This site asks an antibody to cover exposed aromatic and aliphatic side chains while satisfying the charges and backbone groups of the loops beside them. The target is a GIY-YIG nuclease family protein from a Candidatus Bathyarchaeota archaeon, and the binder is an Fv. All structures and binding effects here are computed, not measured.

Target sequence: MVLKGSYLLVLSVKKRIRFKPGSLPRAELPAGCYVYVGSAKGPGGFEKRVLRHLKKVKKARWHIDYLTGRKDVEVESVFYTSPRYSESLLINFLSSLGFRKVIKGFGTTDHPGDFSHLLYSGEDEGKTIDRIKSAMVKRGFYFILFEKDSLRGFSNHTRDVQKVGWGRVRG

Starting Fv: VH: QVQLQQSGPELVRPGASVKMSCKASGYTYTLTPMHWVKQRPGQALEWIGMIFFINGQTTLNQKFRGKATLNVDKSSNTAYMQLSSLTSEDSAVYYCAREESDRDYWGQGTTLTVSS VL: DIQMTQSPASLSASVGETVTITCRASENIYKQLTWYQQKQGKSPQLLVYNADELVEGVPSRFSGSGSGTQFSLKINSLQPEDFGGYFCQHQLRRPFTFGGGTKLEVK

Computed backbone of the complex, before any changes:
């Protein structure tokens, strides 16, 4: 049995990038902070999904792999939340905070009615994380936040995620 | 398979406090919450709150702030709920439930009777 | 708080009939709704999550539907074991309130 969940992946894009995310048209992202909404319901679960997002060398399988595999893209934090919170719910939540959807079709293969599961923050990483935390608390969404320092340890303890000192939880 | 075993029935006087337990066996992930739910006879279920084993973070229904206190002991896989300043309105069956992806696991319930 | 209005409060039906129980949310909850069955003297059991996702092992005669503010649980061809209590609960945000319940009784 593996831990399943929905999650928010907070990314920093250090320099403007141009890339082709799989079968989607070529896209451009300005430097800045982005949030990707994902769901880990597959056999690998949440733990393996996060470890995959942290890897730079991998065979791309999902649109997000074309971002996280780049040297100029860094995973800053991960919000774990209920597997019963759908990707669409989380996208609508982030949109209500003013995050802007980017790259039509990104991450939406299983949800063709969604425009994109990647959103632009418009703020730096710290302000983005704080805004999401505050809004989740206000809305009553439960979450566990894994900040960058906790993510560093994540890759060394794949089988014992519960023992890696999972990130600070605020509520 | 996860099983939740709750502590036995309680008969207490008004004004007292009570602490009930919910022990998980079959070990689950510490990231999933334990929920607590109240049900008075013939009435709907009420969500009391939830707690995480990994760090003890709690979230309570505002109706139960000051009434319910949630705790966990990670080493024994046991969640606890304390109810204080008991009144007859607190007489109910109390359930613990552990949320997992595509299913729940529920304890058998603890019956609390508050009687003078 | 999000209010969940469940109807009917009680329902009499015969084995073999088809019944529908409804829940209305006071605001848009998308598909964040669960359905529970509760037999007398027993703890609740999850039937449906995310409005229309049937829990593994629940008979296919049960089905959930709806989104937004209107939701239904349908039970086709009632069996003797289906009589009992039914509750909806939203899971959008705390407090995760329940509907008032439906008592399904044999006619």
């Amino acid at each position: 049995m593996v831990l399943k969940g929905s999650y928010l992946l907070v990314l920093s894009v250090k320099k403007r990038i141009r890339f082709k995310p799989g079968s989607l048209p070529r896209a451009e992202l300005p430097a800045g902070c982005y949030v990707y909404v994902g769901s880990a319901k597959g056999p690998g679960g949440f733990e393996k999904r996060v470890l995959r997002h942290l890897k730079k060398v991998k065979k791309a399988r999902w649109h997000i792999d074309y971002l996280t595999g780049r040297k100029d893209v860094e995973v800053e934090s991960v919000f774990y939340t209920s597997p019963r919170y759908s990707e669409s719910l989380l996208i609508n939540f982030l949109s209500s905070l003013g995050f802007r959807k980017v790259i039509k079709g990104f991450g939406t293969t299983d949800h063709p009615g969604d425009f994109s599961h990647l959103l632009y923050s418009g703020e730096d990483e710290g302000k983005t994380i704080d805004r999401i935390k505050s809004a989740m608390v206000k809305r009553g969404f439960y979450f566990i936040l894994f900040e960058k320092d906790s993510l560093r340890g994540f890759s060394n303890h794949t089988r014992d995620v519960q023992k890696v000192g999972w990130g600070r939880v605020r509520g | 398979q996860v099983q939740l075993q709750q502590s036995g029935p309680e008969l207490v006087r008004p004004g007292a406090s009570v602490k009930m337990s919910c022990k998980a066996s079959g070990y689950t992930y510490t990231l999933t919450p334990m929920h607590w739910v109240k049900q008075r006879p013939g009435q709907a279920l009420e969500w009391i709150g939830m707690i995480f084993f990994i760090n003890g973070q709690t979230t309570l229904n505002q109706k139960f702030r000051g009434k319910a206190t949630l705790n966990v002991d990670k080493s024994s896989n046991t969640a606890y709920m304390q109810l204080s300043s008991l009144t007859s309105e607190d007489s109910a069956v109390y359930y613990c439930a552990r949320e997992e992806s595509d299913r729940d696991y529920w304890g058998q319930g603890t019956t609390l009777t508050v009687s003078s | 708080d999000i209010q969940m209005t469940q109807s009917p409060a009680s329902l009499s039906a015969s084995v073999g009939e088809t019944v529908t129980i409804t829940c209305r949310a006071s605001e848009n909850i998308y598909k964040q709704l669960t359905w529970y069955q509760q037999k007398q003297g027993k703890s609740p059991q999850l039937l449906v999550y995310n409005a229309d996702e049937l829990v593994e092992g629940v008979p296919s005669r049960f089905s959930g539907s709806g989104s937004g503010t209107q939701f239904s649980l349908k039970i086709n061809s009632l069996q003797p074991e289906d009589f009992g209590g039914y509750f909806c609960q939203h899971q959008l945000r705390r407090p995760f309130t329940f509907g008032g319940g439906t008592k399904l009784e044999v006619k």

Numbering is sequential along each chain and follows no antibody scheme. Binder residues carry VH or VL, and unprefixed residues belong to the target. The parent sequence is the best design so far.

## Design 1

The short version for VH Y29R with VH Q57N: likely much worse binding. In the parent sequence, VH Y29 lies against M1, V2, L3 and Q162 and hydrogen-bonds to the backbone of M1 and L3, while VH Q57 only grazes F143. The variant cannot be placed reliably, so losing the tyrosine's contacts is only a plausible cause. Neither change is kept.

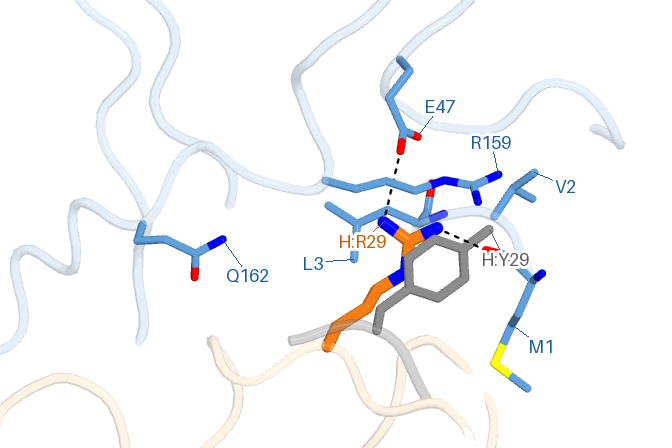
VH Y29R near M1, V2, L3 and Q162, with the old side chain gray, the new one orange and target residues blue. Each close-up shows one of several predicted models, with close polar atoms joined by dashes; the description keeps to bonds found in a majority of the models.

## Design 2

If VH Y29V and VL L92P are applied, binding is predicted to go down. Valine cannot reproduce the tyrosine's side-chain hydrogen bonds, and proline constrains CDR-L3 where VL L92 lightly touches Y85, L89 and F141. Either could matter, but the modelled complex is too uncertain to tell. Both are dropped.

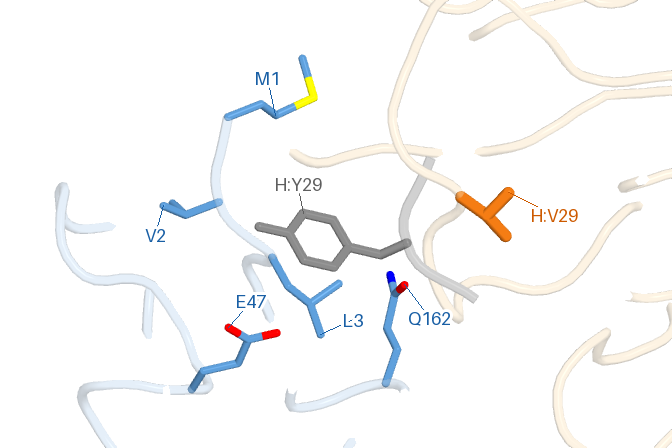
VH Y29V laid onto the parent's pose, beside M1, V2 and L3.

## Design 3

The variant with VH Q57K and VL R94G is predicted to bind about as well as the parent sequence. VH K57 trades a glancing contact with F143 for one with G171. VL G94 loses the arginine's hydrogen bond to the V137 backbone and most contact with G140.

Elsewhere, VH E99 loses its bond to S82, while VH T32 meets P83 and the VL L92 backbone bonds to Y85. Gains may offset losses, and the parent sequence stays.

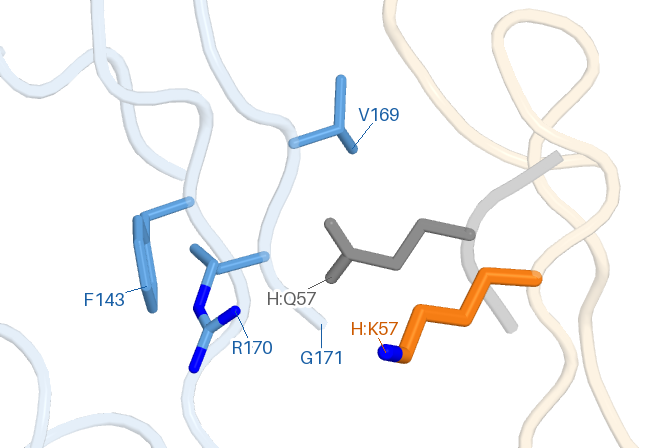
VH Q57K with F143 and G171.

## Design 4

With VH P33V and VL Y30F, predicted recognition of the target is far poorer. In the parent sequence, VH P33 rests against Y142 and VL Y30 against L89. The changes remove a backbone constraint and a hydroxyl group, respectively, but without a dependable pose the contacts cannot explain the loss. Neither is kept.

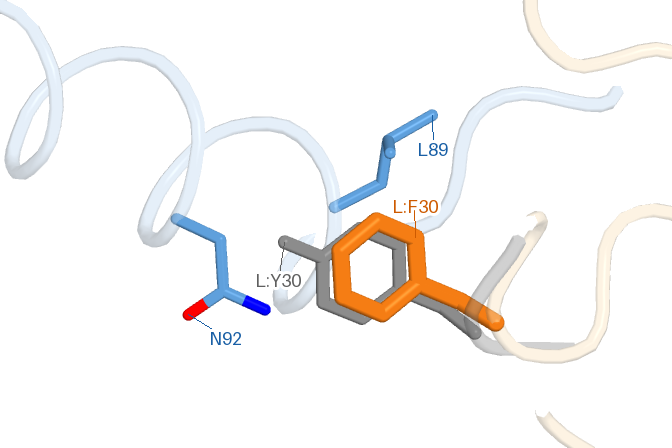
VL Y30F beside L89 and N92.

## Design 5

In the model, VH N55T appears to compromise binding. This CDR-H2 asparagine has no stable target contact, and threonine only brushes W166. The pose shifts, however: VH Y29 gives up V2 and its bonds to the M1 and L3 backbone for contacts with E47 and T158, and VH E100 meets M1. The cost may therefore be indirect. The change is dropped.

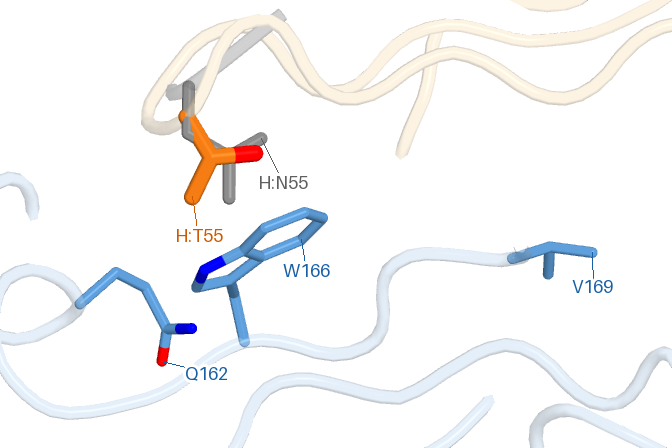
VH N55T with Q162, W166 and V169.

## Design 6

The short version for VL R94L: likely better binding. The arginine bonds to the V137 backbone and lies against G140. With leucine the pose shifts, keeping contact with G140 and forming a backbone-to-backbone hydrogen bond to it. Leucine may seat CDR-L3 better against this glycine, whose main chain is easy to approach. The change joins the parent sequence.

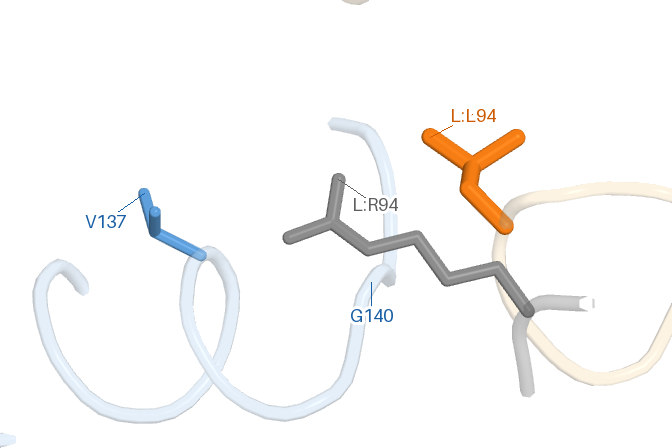
VL R94L beside V137 and G140.

## Design 7

If VH Y29H and VH D102E are applied, binding is expected to go up. Histidine gives up the tyrosine's bonds to the M1 and L3 backbone, nestles against L3, E47 and T158, and hydrogen-bonds to E47 and the T158 backbone. VH Y27 also gains contact with M1.

VH E102 skims K4 and R84, much as the aspartate skims R84. A compact polar ring suited to E47 seems the likelier explanation, but neither change is tested alone. Both are carried forward.

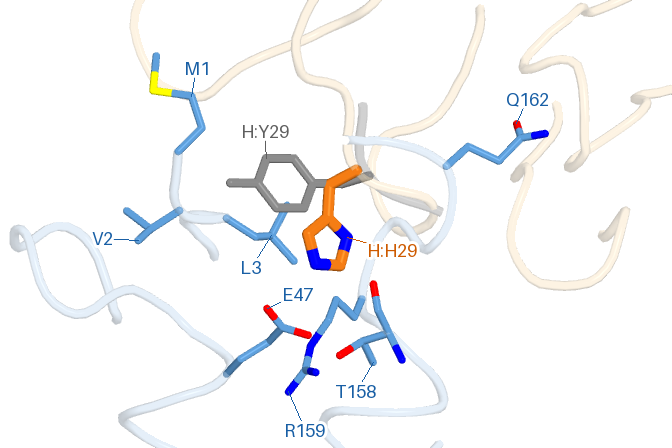
VH Y29H among M1, L3, E47 and T158.

## Design 8

The variant with VH L31I and VH M50I is computed to be about as good a binder as the parent sequence. VH I31 retains the leucine's contacts with L3, F46, Y80 and F146 but loses I144 and T158. VH I50 meets Y142 as methionine does. These hydrophobic surfaces seem to tolerate some reshaping, but neither change is adopted.

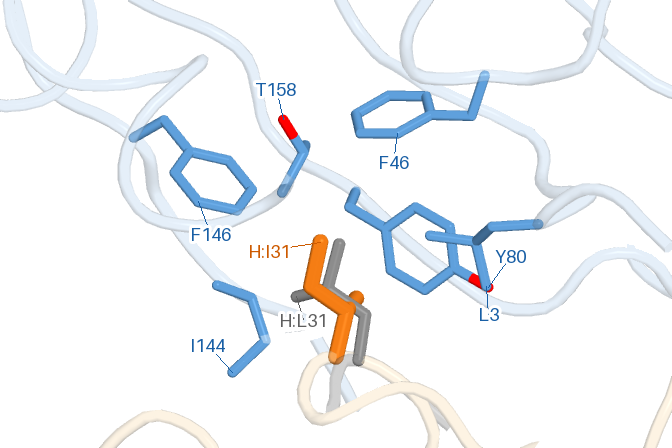
VH L31I among L3, F46, Y80, I144 and F146.

## Design 9

With VH N55Y and VL N50D, modelled recognition is far poorer than in the parent sequence. VH Y55 turns a slight touch on I144 into real packing, but VL D50 loses the asparagine's hydrogen bond to the R84 backbone, perhaps because a carboxylate cannot donate one. VH L31 also loses Y80 and T158, and VH P33 loses Y142. The damage cannot be assigned to one change, and both are dropped.

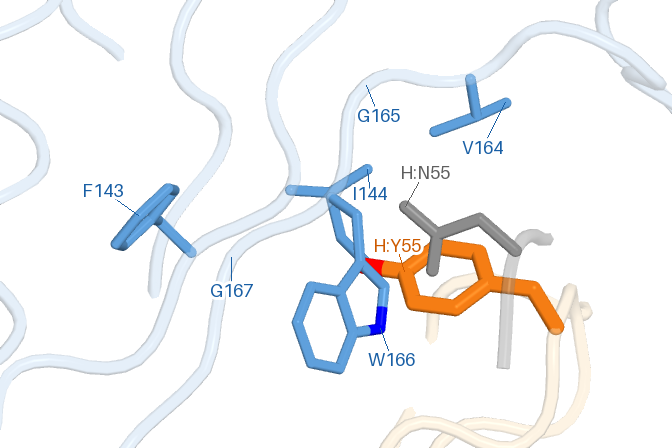
VH N55Y near F143, I144 and W166.

## Design 10

By prediction, VL E53K with VL L92F appears to boost binding. VL position 53 makes no lasting target contact with either side chain. VL F92, like the leucine, lies against L89 and F141 and bonds through its backbone to Y85. The larger ring may fill this hydrophobic patch better, but the contacts do not show why the pair helps: VH L31 actually loses T158, and VL Y30 loosens from L89. Both changes enter the parent sequence.

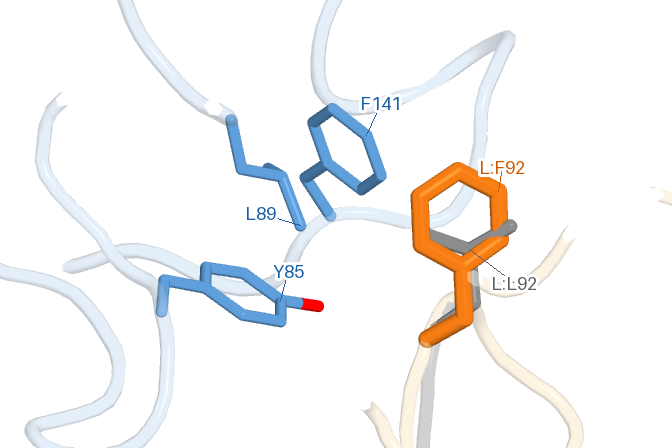
VL L92F beside Y85, L89 and F141.

## Design 11

The short version for VL T34M: likely no change in binding. Methionine presses against R84, which threonine hardly reaches, and VH E99 gains a hydrogen bond to Y142. However, VH E99 loses its salt bridge to R84, VL Y49 leaves R84, and VL R93 leaves R139. The new contacts seem merely to replace old ones, and the change is not kept.

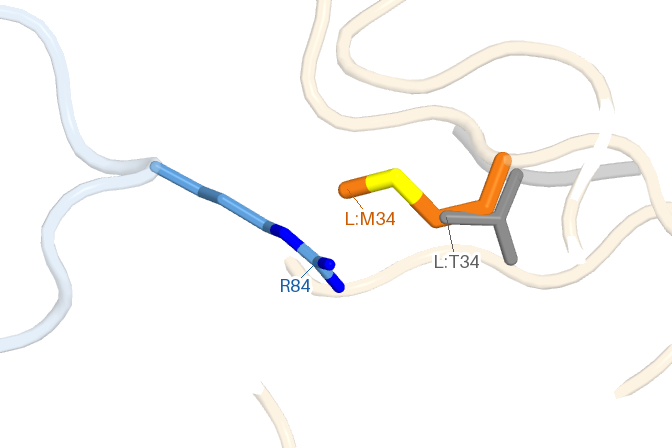
VL T34M beside R84.

## Design 12

If VH T30Y is applied, predicted binding goes down. Threonine hydrogen-bonds to the W166 backbone, whereas tyrosine only grazes E47, F146 and V161. Packing is also lost between VH I54 and F146, VH Q57 and I144, and VL Q32 and Y85. A hydroxyl close to the main chain probably fits here better than one at the end of a ring. Threonine stays.

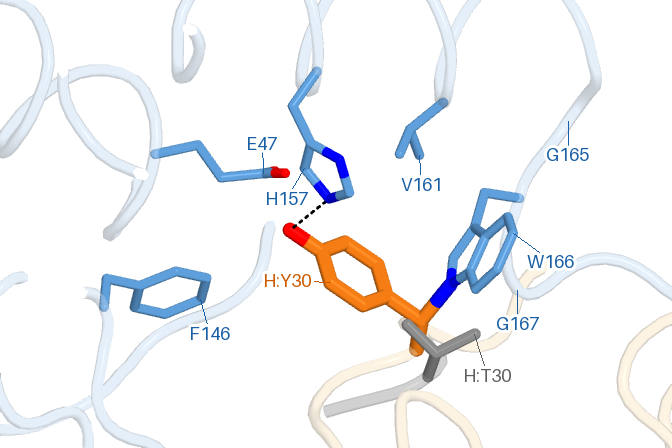
VH T30Y with E47, F146, V161 and W166.

## Design 13

The variant with VH T28Q and VL Y30N is predicted to be a far worse binder than the parent sequence. VH T28 pairs backbone to backbone with V169, while glutamine merely brushes V161. VH H29 leaves E47 for M1, V2 and the L3 backbone, and VH L31 loses I144. VL position 30 has only faint contacts before and after. A displaced CDR-H1 could explain the loss, though the changes are not separated. Both are dropped.

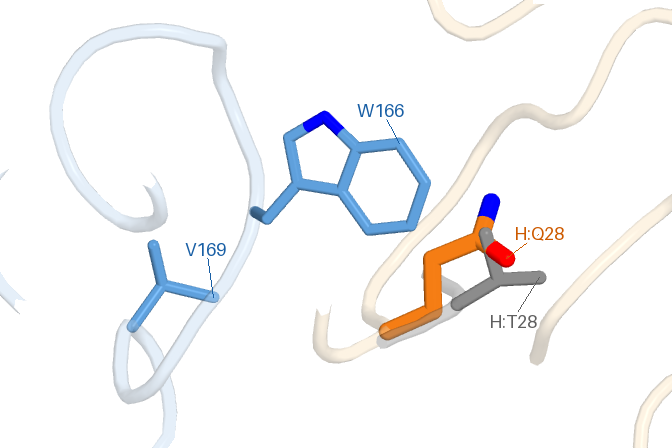
VH T28Q near W166 and V169.

## Design 14

With VL Q32Y and VL N50W, recognition is expected to be far poorer. VL Y32 keeps Y85 and L89 and leans on R84, but exchanges the glutamine's bond to the R84 backbone for bonds to S86. VL W50 preserves the asparagine's contacts with R84. Farther away, packing is lost between VH H29 and E47, VH S101 and K4, and VL R93 and R139, so the added bulk may disturb the wider fit. Neither change is kept.

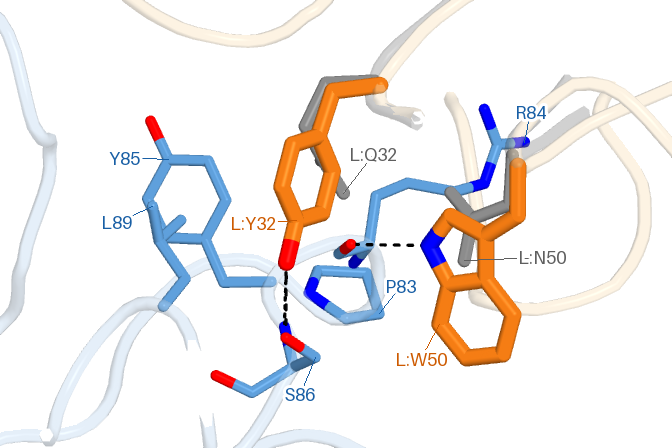
VL Q32Y and VL N50W around R84, Y85, S86 and L89.

## What the predictions favor

The best is design 10, predicted to bind far better than the start, with a confidently modelled interface. It carries VH Y29H, VH D102E, VL E53K, VL L92F and VL R94L.

Final Fv: VH: QVQLQQSGPELVRPGASVKMSCKASGYTHTLTPMHWVKQRPGQALEWIGMIFFINGQTTLNQKFRGKATLNVDKSSNTAYMQLSSLTSEDSAVYYCAREESERDYWGQGTTLTVSS VL: DIQMTQSPASLSASVGETVTITCRASENIYKQLTWYQQKQGKSPQLLVYNADKLVEGVPSRFSGSGSGTQFSLKINSLQPEDFGGYFCQHQFRLPFTFGGGTKLEVK

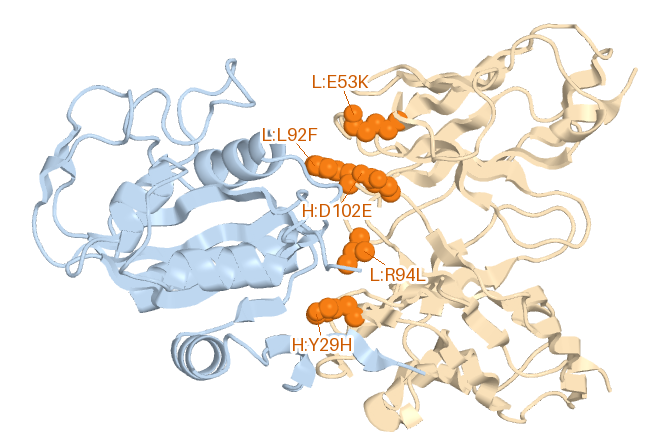
The final complex, with the target pale blue, the binder pale orange and side chains that differ from the start as orange spheres.

The predictions favor hydrophobic cover for the target's strands and adjoining loops: an aliphatic residue at VH 31 against F46, Y80 and F146, with VH P33, VH M50, VH F52 and VL F96 around Y142. R84 takes salt bridges from VH E99 and VH D104, and hydrogen bonds from the amide residues VL Q32, VL N50 and VL Q91.

In CDR-H1, the favored arrangement is histidine at VH 29 facing E47, flanked by threonines that bond to the V169 and W166 backbone. In CDR-L3, it is leucine at VL 94 against G140 and phenylalanine at VL 92 against L89 and F141. Of the adopted changes, only VL R94L shows a predicted benefit in isolation.

The predictions argue against tyrosine at VH 30 and threonine at VH 55. Paired changes also caution against removing the ring at VH 29, replacing VL Y30, or swapping the amides beside R84 for large aromatics or aspartate. They favor preserving the fit across both chains over adding a local contact at its expense.